Student: The target is a PPC domain-containing protein from Bacteria, perhaps one domain of a longer protein. Target sequence: MYKKTKEGIIIGRIGYGEDLLTALLQVAKKENITLAKVEAIGALQRATIFYYHQDIKKYESVRFHEPMEIISLLGNISIKDGEPMVHAHVSLGNSKGELFGGHLASESIVFACEFMIFPLSGVSLERRLDDKTGLFLWDIK
The binder is a minibinder of 84 residues. Starting sequence: NKKEIEKELKRIQYEMYSVERELMELRIQKLEAKQEIRRVKDPNSPEHKALKKKIKILKKKIAAASRILEELFERRDEAKARLQ

The two are predicted to dock like this:
């Protein structure tokens, strides 16, 4: 559930039991977002994140089967291959206050989450494969 | 042998990617249906009943795909352990 300010900023909550990444992506699709900043805080019932192994250029998933605080979610929304993509990283805290972090993946299930999306205009960005990193990055000329 | 285990690990990774993509699509469809059902005023209307049924079916599909993904994670972990 979300509202739009007159400036076009989207603020809302992600429902209990929903997938964090999927819900943000659904908002981006519904609002036809092509470029935006994303922020969120809250808590997850369970989480999945990716770590990118730079030497072999491969992602590895890491899973947390326990409640986690969303200390931060920082990310962006842009177009990749004609579709919106949510690219976000999270900092997660466990019950002992230990911090873990990585690239937000699907199968991160919300307990409570408040988010803000800041759509941007006047700039067009595309993601292209970057040979040095093996990642699809913004093509800034 | 090691090469055979590495081939199995690659097959598991491909299957995991496929199931994760399916889960994302199903979850988006469920979110859309839940948003649509809130806009329907009469809970006894054919539209409301159809949306409720659609949500129920989507929940079952999500649960089934989630179980498959859990099995794939277990197989991945077992295969990785055998390479060590």
């Amino acid at each position: 559930m979300y509202k739009k300010t007159k400036e076009g900023i989207i603020i809302g909550r992600i429902g209990y039991g929903e997938d964090l990444l999927t819900a943000l992506l659904q908002v981006a699709k519904k609002e036809n977002i092509t470029l935006a900043k994303v922020e969120a805080i809250g808590a997850l019932q369970r989480a999945t994140i990716f770590y990118y192994h730079q030497d072999i250029k491969k992602y590895e998933s890491v899973r947390f089967h326990e409640p986690m605080e969303i200390i931060s979610l920082l990310g962006n929304i842009s177009i990749k291959d004609g579709e919106p993509m949510v690219h976000a990283h999270v900092s997660l805290g466990n019950s002992k206050g230990e911090l873990f972090g990585g690239h937000l993946a699907s199968e991160s299930i919300v307990f409570a989450c408040e988010f803000m999306i800041f759509p941007l205009s006047g700039v067009s960005l595309e993601r292209r494969l970057d040979d040095k990193t093996g990642l699809f990055l913004w093509d800034i000329k | 042998n090691k090469k055979e285990i590495e081939k199995e690990l690659k097959r598991i990774q491909y299957e995991m990617y496929s199931v994760e993509r399916e889960l994302m699509e199903l979850r988006i469809q469920k979110l859309e249906a839940k948003q649509e059902i809130r806009r329907v005023k009469d809970p006894n209307s054919p539209e409301h009943k159809a949306l409720k049924k659609k949500i129920k079916i989507l929940k079952k599909k999500i649960a089934a795909a989630s179980r498959i993904l859990e099995e794939l994670f277990e197989r991945r972990d077992e295969a990785k352990a055998r390479l060590q």
How does this starting design sit on the target?

Tutor: In the model, two binder helices lie against the target. Helix 1 does most of the work. Its Leu31 and Ile28 rest on target Thr22, Ala23 and Gln26, and Met24 touches target Leu21. Arg27 pairs with target Asp19 and Glu107, while Lys30 and Lys34 both reach target Glu18. Gln35 hydrogen-bonds target Gln26. On helix 2, Glu70 pairs with target Arg63, Phe73 lies against that same arginine, Arg76 hydrogen-bonds target Ser61, and Lys80 pairs with target Glu60. Everything here is computed: a structure prediction model's score for the interface, not a laboratory assay, decides how each swap is judged.

Student: Start with helix 2. What does swapping glutamate 70 to aspartate do?

Tutor: It is predicted to be helpful, so this mutant becomes the current lead. The salt bridge to target Arg63 is there before and after, so the contacts don't really explain the gain. Nearby, the touch on target Glu107 passes from binder Leu69 to Leu23, and Arg76 now bonds to the backbone of target Ser61.

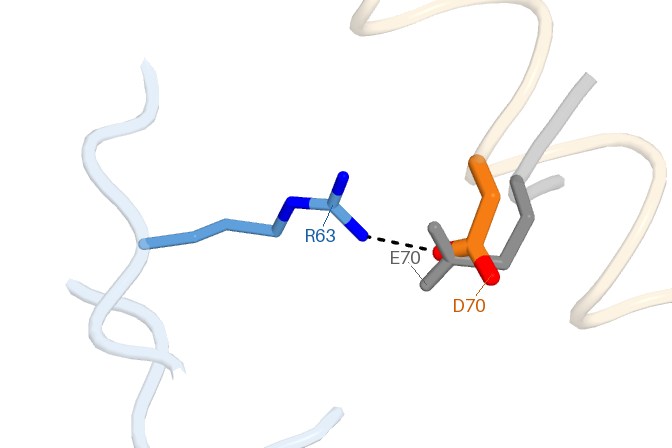
Glutamate 70 to aspartate, with the old side chain gray, the new one orange and target Arg63 blue. Throughout, dashed lines are the polar contacts of just the one model drawn; the discussion ignores those that don't recur across predictions.

Student: Next, helix 1: glutamate 20 to arginine?

Tutor: The calculation calls it harmless, about level with the current lead, which stays as it is. Glu20 only grazes target Phe50, Ser61 and Ser106; Arg20 lies more firmly against Phe50. One possible offset is charge, since binder Lys10 now sits near target Lys58, and like charges repel.

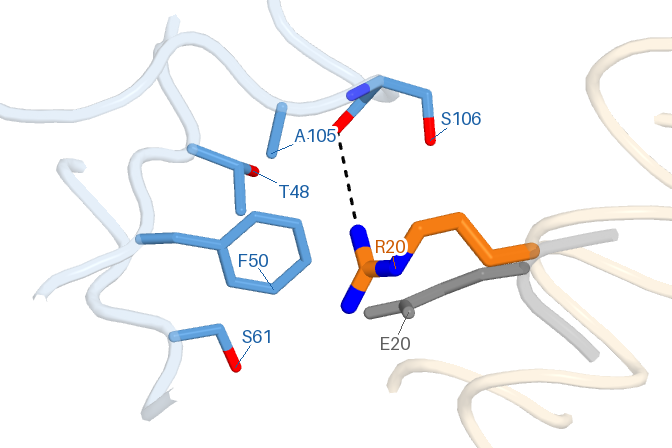
Glutamate 20 to arginine, shown near target Phe50, Ser61 and Ser106.

Student: What about two swaps on helix 2 together, phenylalanine 73 to tyrosine and arginine 76 to tryptophan?

Tutor: This mutant ranks far lower, and the current lead stands. Phe73 had covered target Ser61 and Arg63, and Arg76 had bonded to the backbone of Ser61. With both changed, the model no longer settles on a reliable placement, so there are no new contacts to read. Tryptophan's bulk may be hard to fit where arginine was, but the pair can't tell us which swap does the damage.

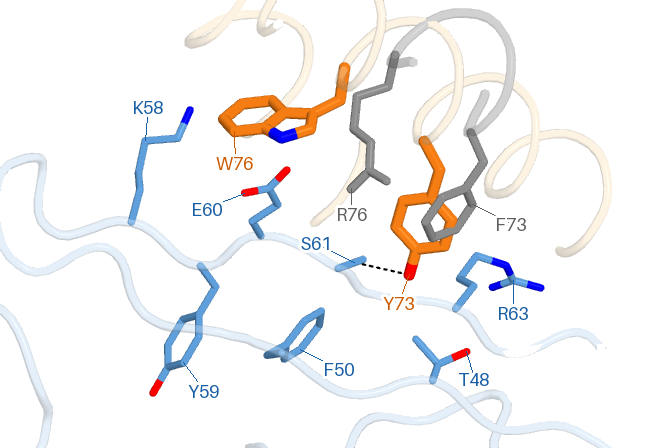
Phenylalanine 73 to tyrosine and arginine 76 to tryptophan, with target Ser61 and Arg63 among the residues drawn.

Student: Back on helix 1, how does methionine 24 to glutamate with arginine 27 to histidine fare?

Tutor: It is predicted to bind more weakly, and is not kept. Met24 had touched target Ser106, whereas Glu24 leans on target Thr22. Arg27 had paired with both target Asp19 and Glu107; His27 keeps only a touch on Asp19 and a hydrogen bond to Glu107. Histidine is usually mostly neutral, so it probably answers those two acids less well, though glutamate 24 could share the blame.

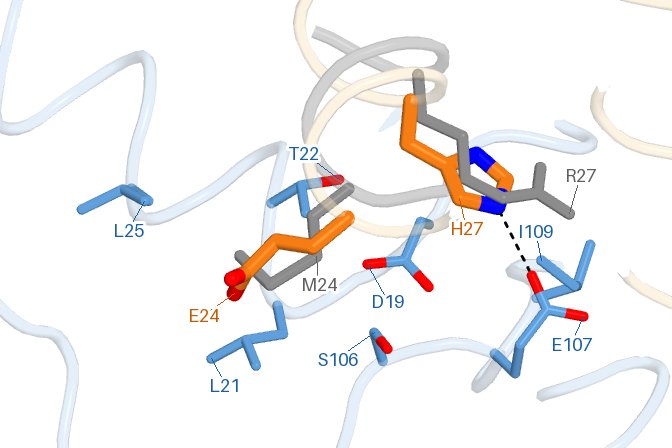
Methionine 24 to glutamate and arginine 27 to histidine, with target Asp19, Thr22, Ser106 and Glu107 among the residues drawn.

Student: And leucine 31 to asparagine on helix 1 with phenylalanine 73 to glutamine on helix 2?

Tutor: The calculation disfavors it strongly, so the lead is unchanged. Leu31 had nestled against target Glu18, Ala23 and Gln26, and Phe73 against Ser61 and Arg63. The mutant has no trustworthy pose. Trading two greasy side chains for polar ones likely costs much of the buried contact, but the two effects can't be separated here.

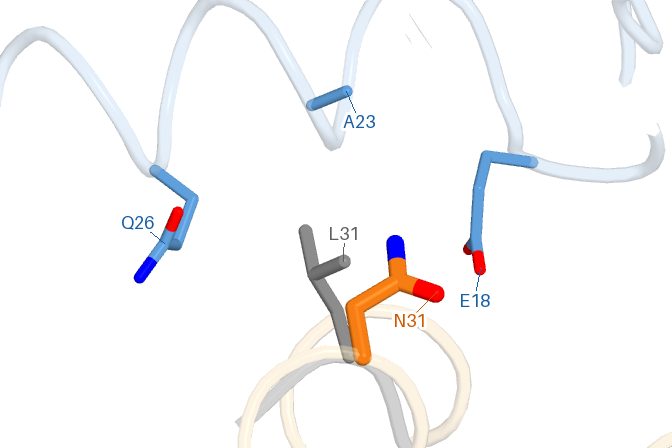
Leucine 31 to asparagine, with the mutant laid onto the earlier design's pose beside target Glu18, Ala23 and Gln26.

Student: Now a single swap on helix 1: glutamine 35 to leucine?

Tutor: The modelled interaction gets weaker, and the swap is dropped. Gln35 had a hydrogen bond to target Gln26, and Leu35 only skims that residue. Leucine's side chain can't hydrogen-bond, which plausibly explains the loss. Binder Leu31 also loses its touch on target Glu18.

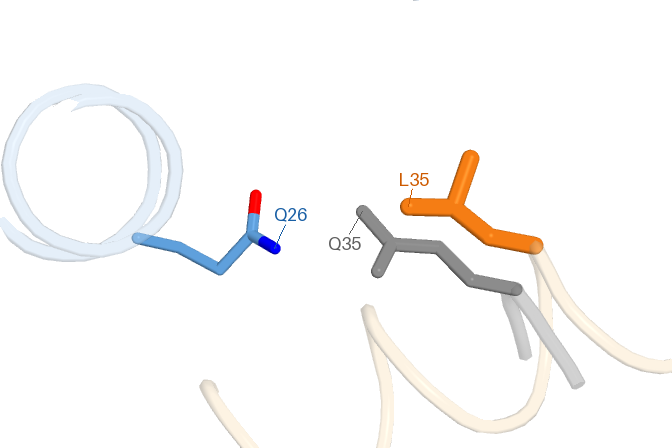
Glutamine 35 to leucine, beside target Gln26.

Student: What if two helix 1 charges change at once, arginine 27 to glutamine and lysine 30 to glutamate?

Tutor: It ranks much lower than the current lead, which stays. Arg27 had bridged target Asp19 and Glu107, and binder Lys30 had hovered near target Gly17 and Glu18. The mutant's pose can't be trusted, so its contacts stay unknown. The likely problem is charge: this patch of target is acidic, and the pair removes two positives and adds a negative. Neither swap can be singled out.

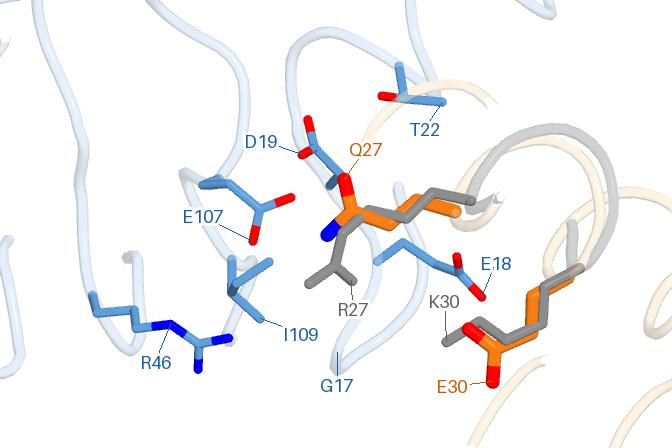
Arginine 27 to glutamine and lysine 30 to glutamate, with the mutant laid onto the earlier design's pose near target Glu18, Asp19 and Glu107.

Student: Leucine 31 again, this time alone and to glycine?

Tutor: This one is predicted to be harmful, so it goes no further. Contact with target Glu18 and Ala23 disappears, and only a faint touch on Gln26 remains. The hydrogen bond from binder Gln35 to target Gln26 goes too. Glycine has no side chain to fill the space, and new touches by Met24 on target Leu21 and Ile28 on Leu25 evidently don't make up for it.

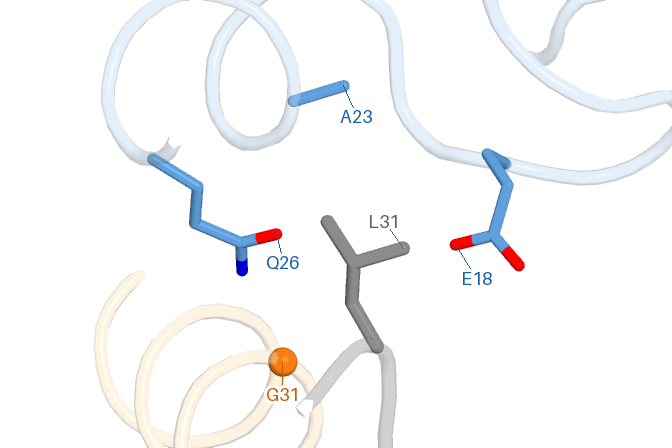
Leucine 31 to glycine, beside target Glu18, Ala23 and Gln26.

Student: On helix 2, arginine 76 to asparagine?

Tutor: No real change in rank, so the lead stays put. Arg76's bond to the backbone of target Ser61 is lost, and the shorter Asn76 has no steady contact with the target. That bond therefore seems to count for little in the prediction.

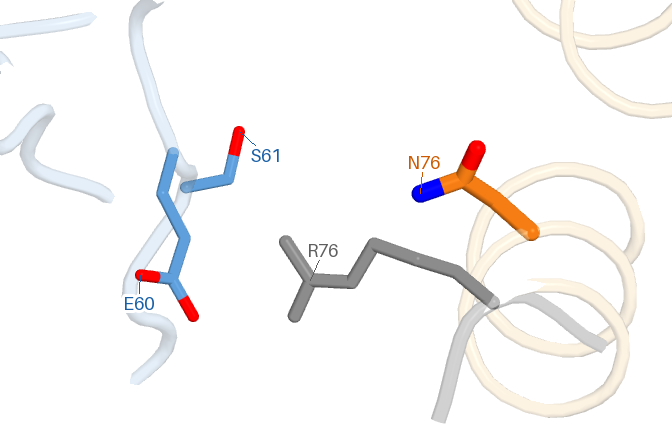
Arginine 76 to asparagine, beside target Glu60 and Ser61.

Student: Glutamate 32 to aspartate, on helix 1?

Tutor: It ranks higher and becomes the current lead, joining aspartate 70. Glu32 had merely brushed target Gln26. Asp32 hydrogen-bonds Gln26 and forms a salt bridge with the target's own Lys30. Both side chains are acidic, so charge alone can't be the reason; perhaps the shorter one simply fits better.

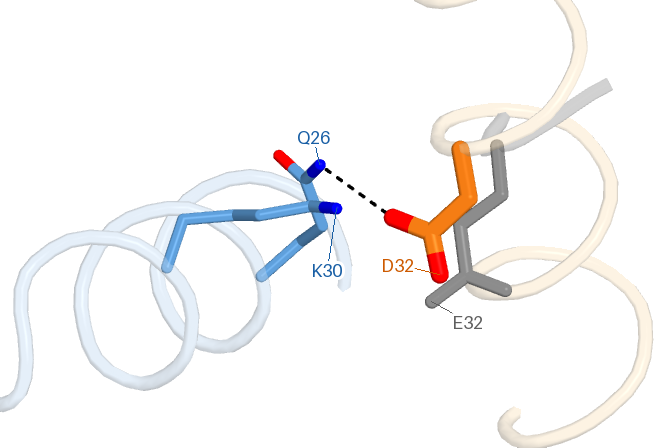
Glutamate 32 to aspartate, beside target Gln26 and Lys30.

Student: Arginine 27 to histidine, now on its own?

Tutor: By itself it is still predicted to bind more weakly, and it is not kept. The salt bridges to target Asp19 and Glu107 give way to a hydrogen bond to Glu107, with His27 still touching Asp19 and Thr22. Losing a firm positive charge between two acids is the probable cause. So histidine 27 is unfavorable even without glutamate 24.

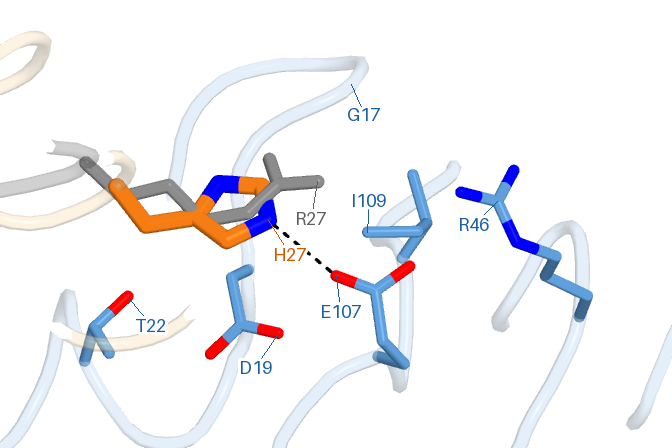
Arginine 27 to histidine, with target Asp19, Thr22 and Glu107 among the residues drawn.

Student: Two aspartates on helix 1: lysine 10 to aspartate plus glutamine 35 to aspartate?

Tutor: The calculation favors this mutant, and both swaps enter the current lead. Lys10 had no steady contact; Asp10 pairs with target Lys58. Asp35 keeps the hydrogen bond to target Gln26 and adds a salt bridge with target Lys30, taking over that partner from Asp32. Placing negatives near target lysines makes sense, but the gain belongs to the pair.

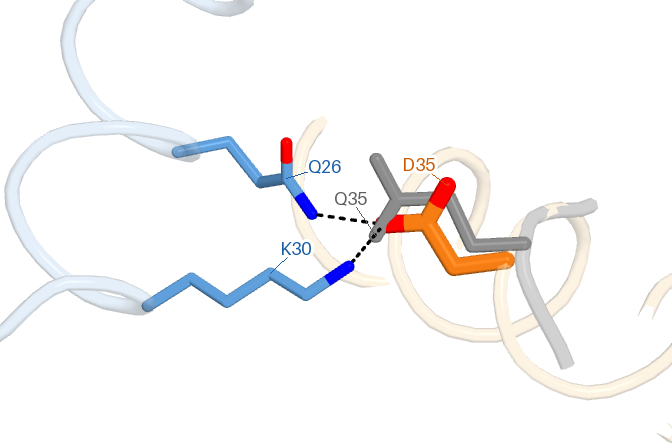
Glutamine 35 to aspartate, beside target Gln26 and Lys30.

Student: Isoleucine 28 to leucine, in the middle of helix 1?

Tutor: Harmless, and the lead is unchanged. Either side chain rests on target Thr22, Leu25, Gln26 and Lys29. The two are alike in size and greasiness, so a tie is unsurprising.

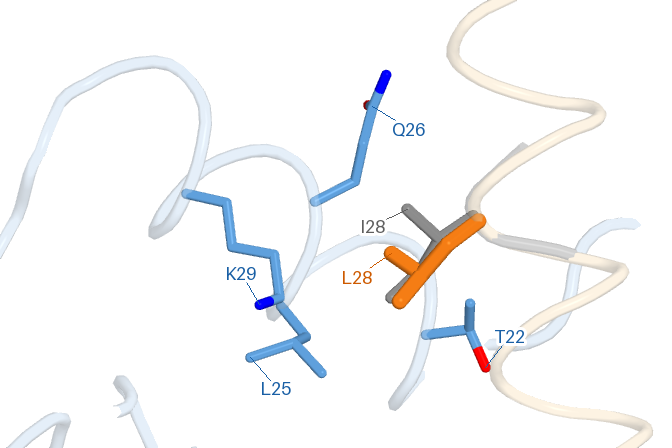
Isoleucine 28 to leucine, beside target Thr22, Leu25, Gln26 and Lys29.

Student: Lysine 80 to asparagine, far along helix 2?

Tutor: The two designs rank about level, so the lead remains. Lys80's salt bridge to target Glu60 is gone, and Asn80 has no steady contact. That charge pair appears to add little to the predicted binding.

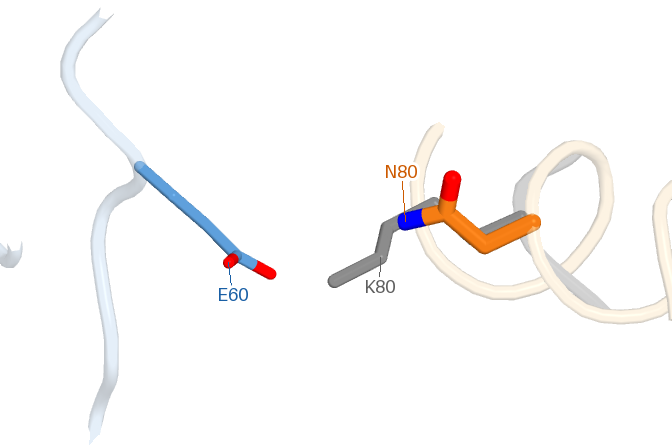
Lysine 80 to asparagine, beside target Glu60.

Student: Tyrosine 17 to asparagine together with methionine 24 to glutamate, both on helix 1?

Tutor: The modelled interaction weakens, and the pair is rejected. Residue 17 has no steady contact in either form. Met24 leaves target Ser106, and Glu24 ends up against target Leu25, a poor match for a charged side chain. Suspicion falls on position 24, though the pair doesn't prove it.

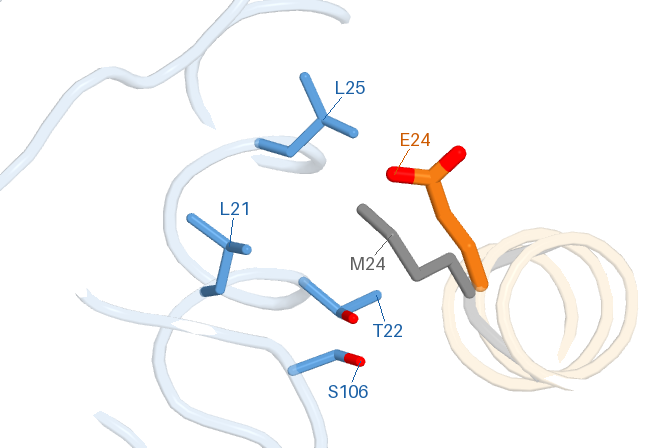
Methionine 24 to glutamate, beside target Leu21, Thr22, Leu25 and Ser106.

Student: Isoleucine 28 again, but to lysine?

Tutor: It is disfavored by the calculation, and the lead holds. Ile28's contact with target Leu25 and Gln26 vanishes, leaving Lys28 a slight touch on Thr22 and Lys29. A positive charge beside target Lys29 is probably unwelcome. The salt bridges from Asp10 to target Lys58 and from Arg27 to target Asp19 drop out as well.

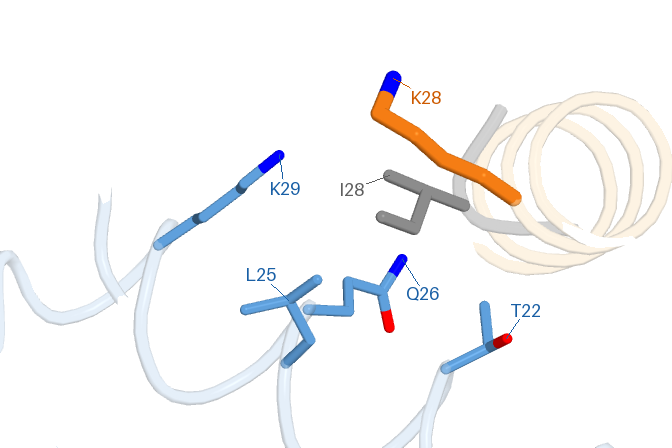
Isoleucine 28 to lysine, beside target Thr22, Leu25, Gln26 and Lys29.

Student: And glutamine 13 to isoleucine, near the start of helix 1?

Tutor: It makes no clear difference, so it isn't adopted. Gln13 had just grazed target Tyr59, and Ile13 has no steady contact. The salt bridge from Asp10 to target Lys58 is missing too, yet the rank holds, a hint that this bridge matters only modestly.

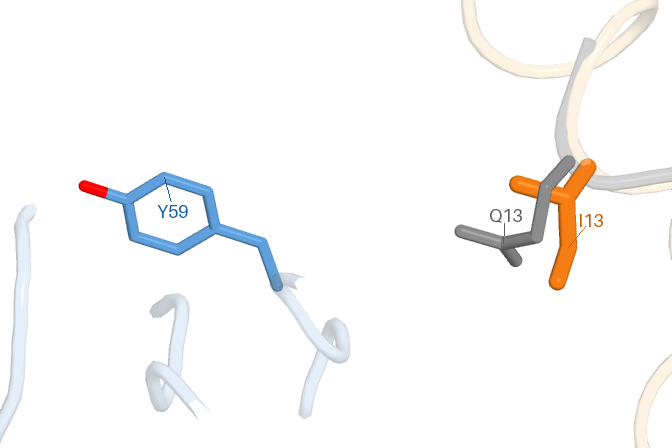
Glutamine 13 to isoleucine, beside target Tyr59.

Student: So which design ends up best overall?

Tutor: The current lead, with aspartate at positions 10, 32, 35 and 70, ranks far above the starting design. Its sequence: NKKEIEKELDRIQYEMYSVERELMELRIQKLDAKDEIRRVKDPNSPEHKALKKKIKILKKKIAAASRILDELFERRDEAKARLQ

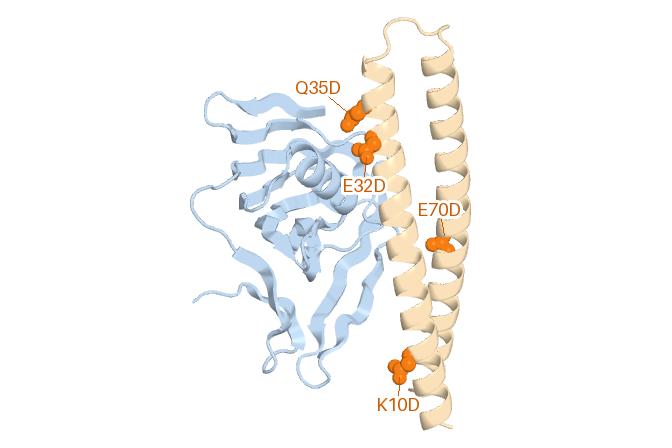
The whole final complex, target pale blue and binder pale orange, with the side chains that differ from the start as orange spheres.

Student: What does this target want from a binder, then?

Tutor: The predictions favor a greasy center on helix 1, ringed by matched charges. Position 31 wants leucine's bulk: glycine is worse alone, and asparagine appears only in a failing pair. Position 28 accepts isoleucine or leucine but not lysine. Position 27 wants arginine, facing target Asp19 and Glu107; histidine falls short, and glutamine fails alongside glutamate 30. Keeping lysine at binder position 30, near target Glu18, looks prudent, though it is never tested alone.

Position 35 needs a polar side chain for target Gln26. Leucine hurts there, while aspartate, which can also meet target Lys30, arrives in a winning pair with aspartate 10. At positions 32 and 70, aspartate is favored over glutamate.

Methionine 24 and phenylalanine 73 are best left alone, with some doubt, because their replacements lose only in company. Positions 13, 20, 76 and 80 are more forgiving of the single swaps seen here, though tryptophan 76 belongs to a failing pair. Above all, avoid putting negative charge near target Glu18, Asp19 and Glu107, positive charge near target Lys29, or a gap where leucine 31 sits. Whether any of these designs truly binds remains unknown.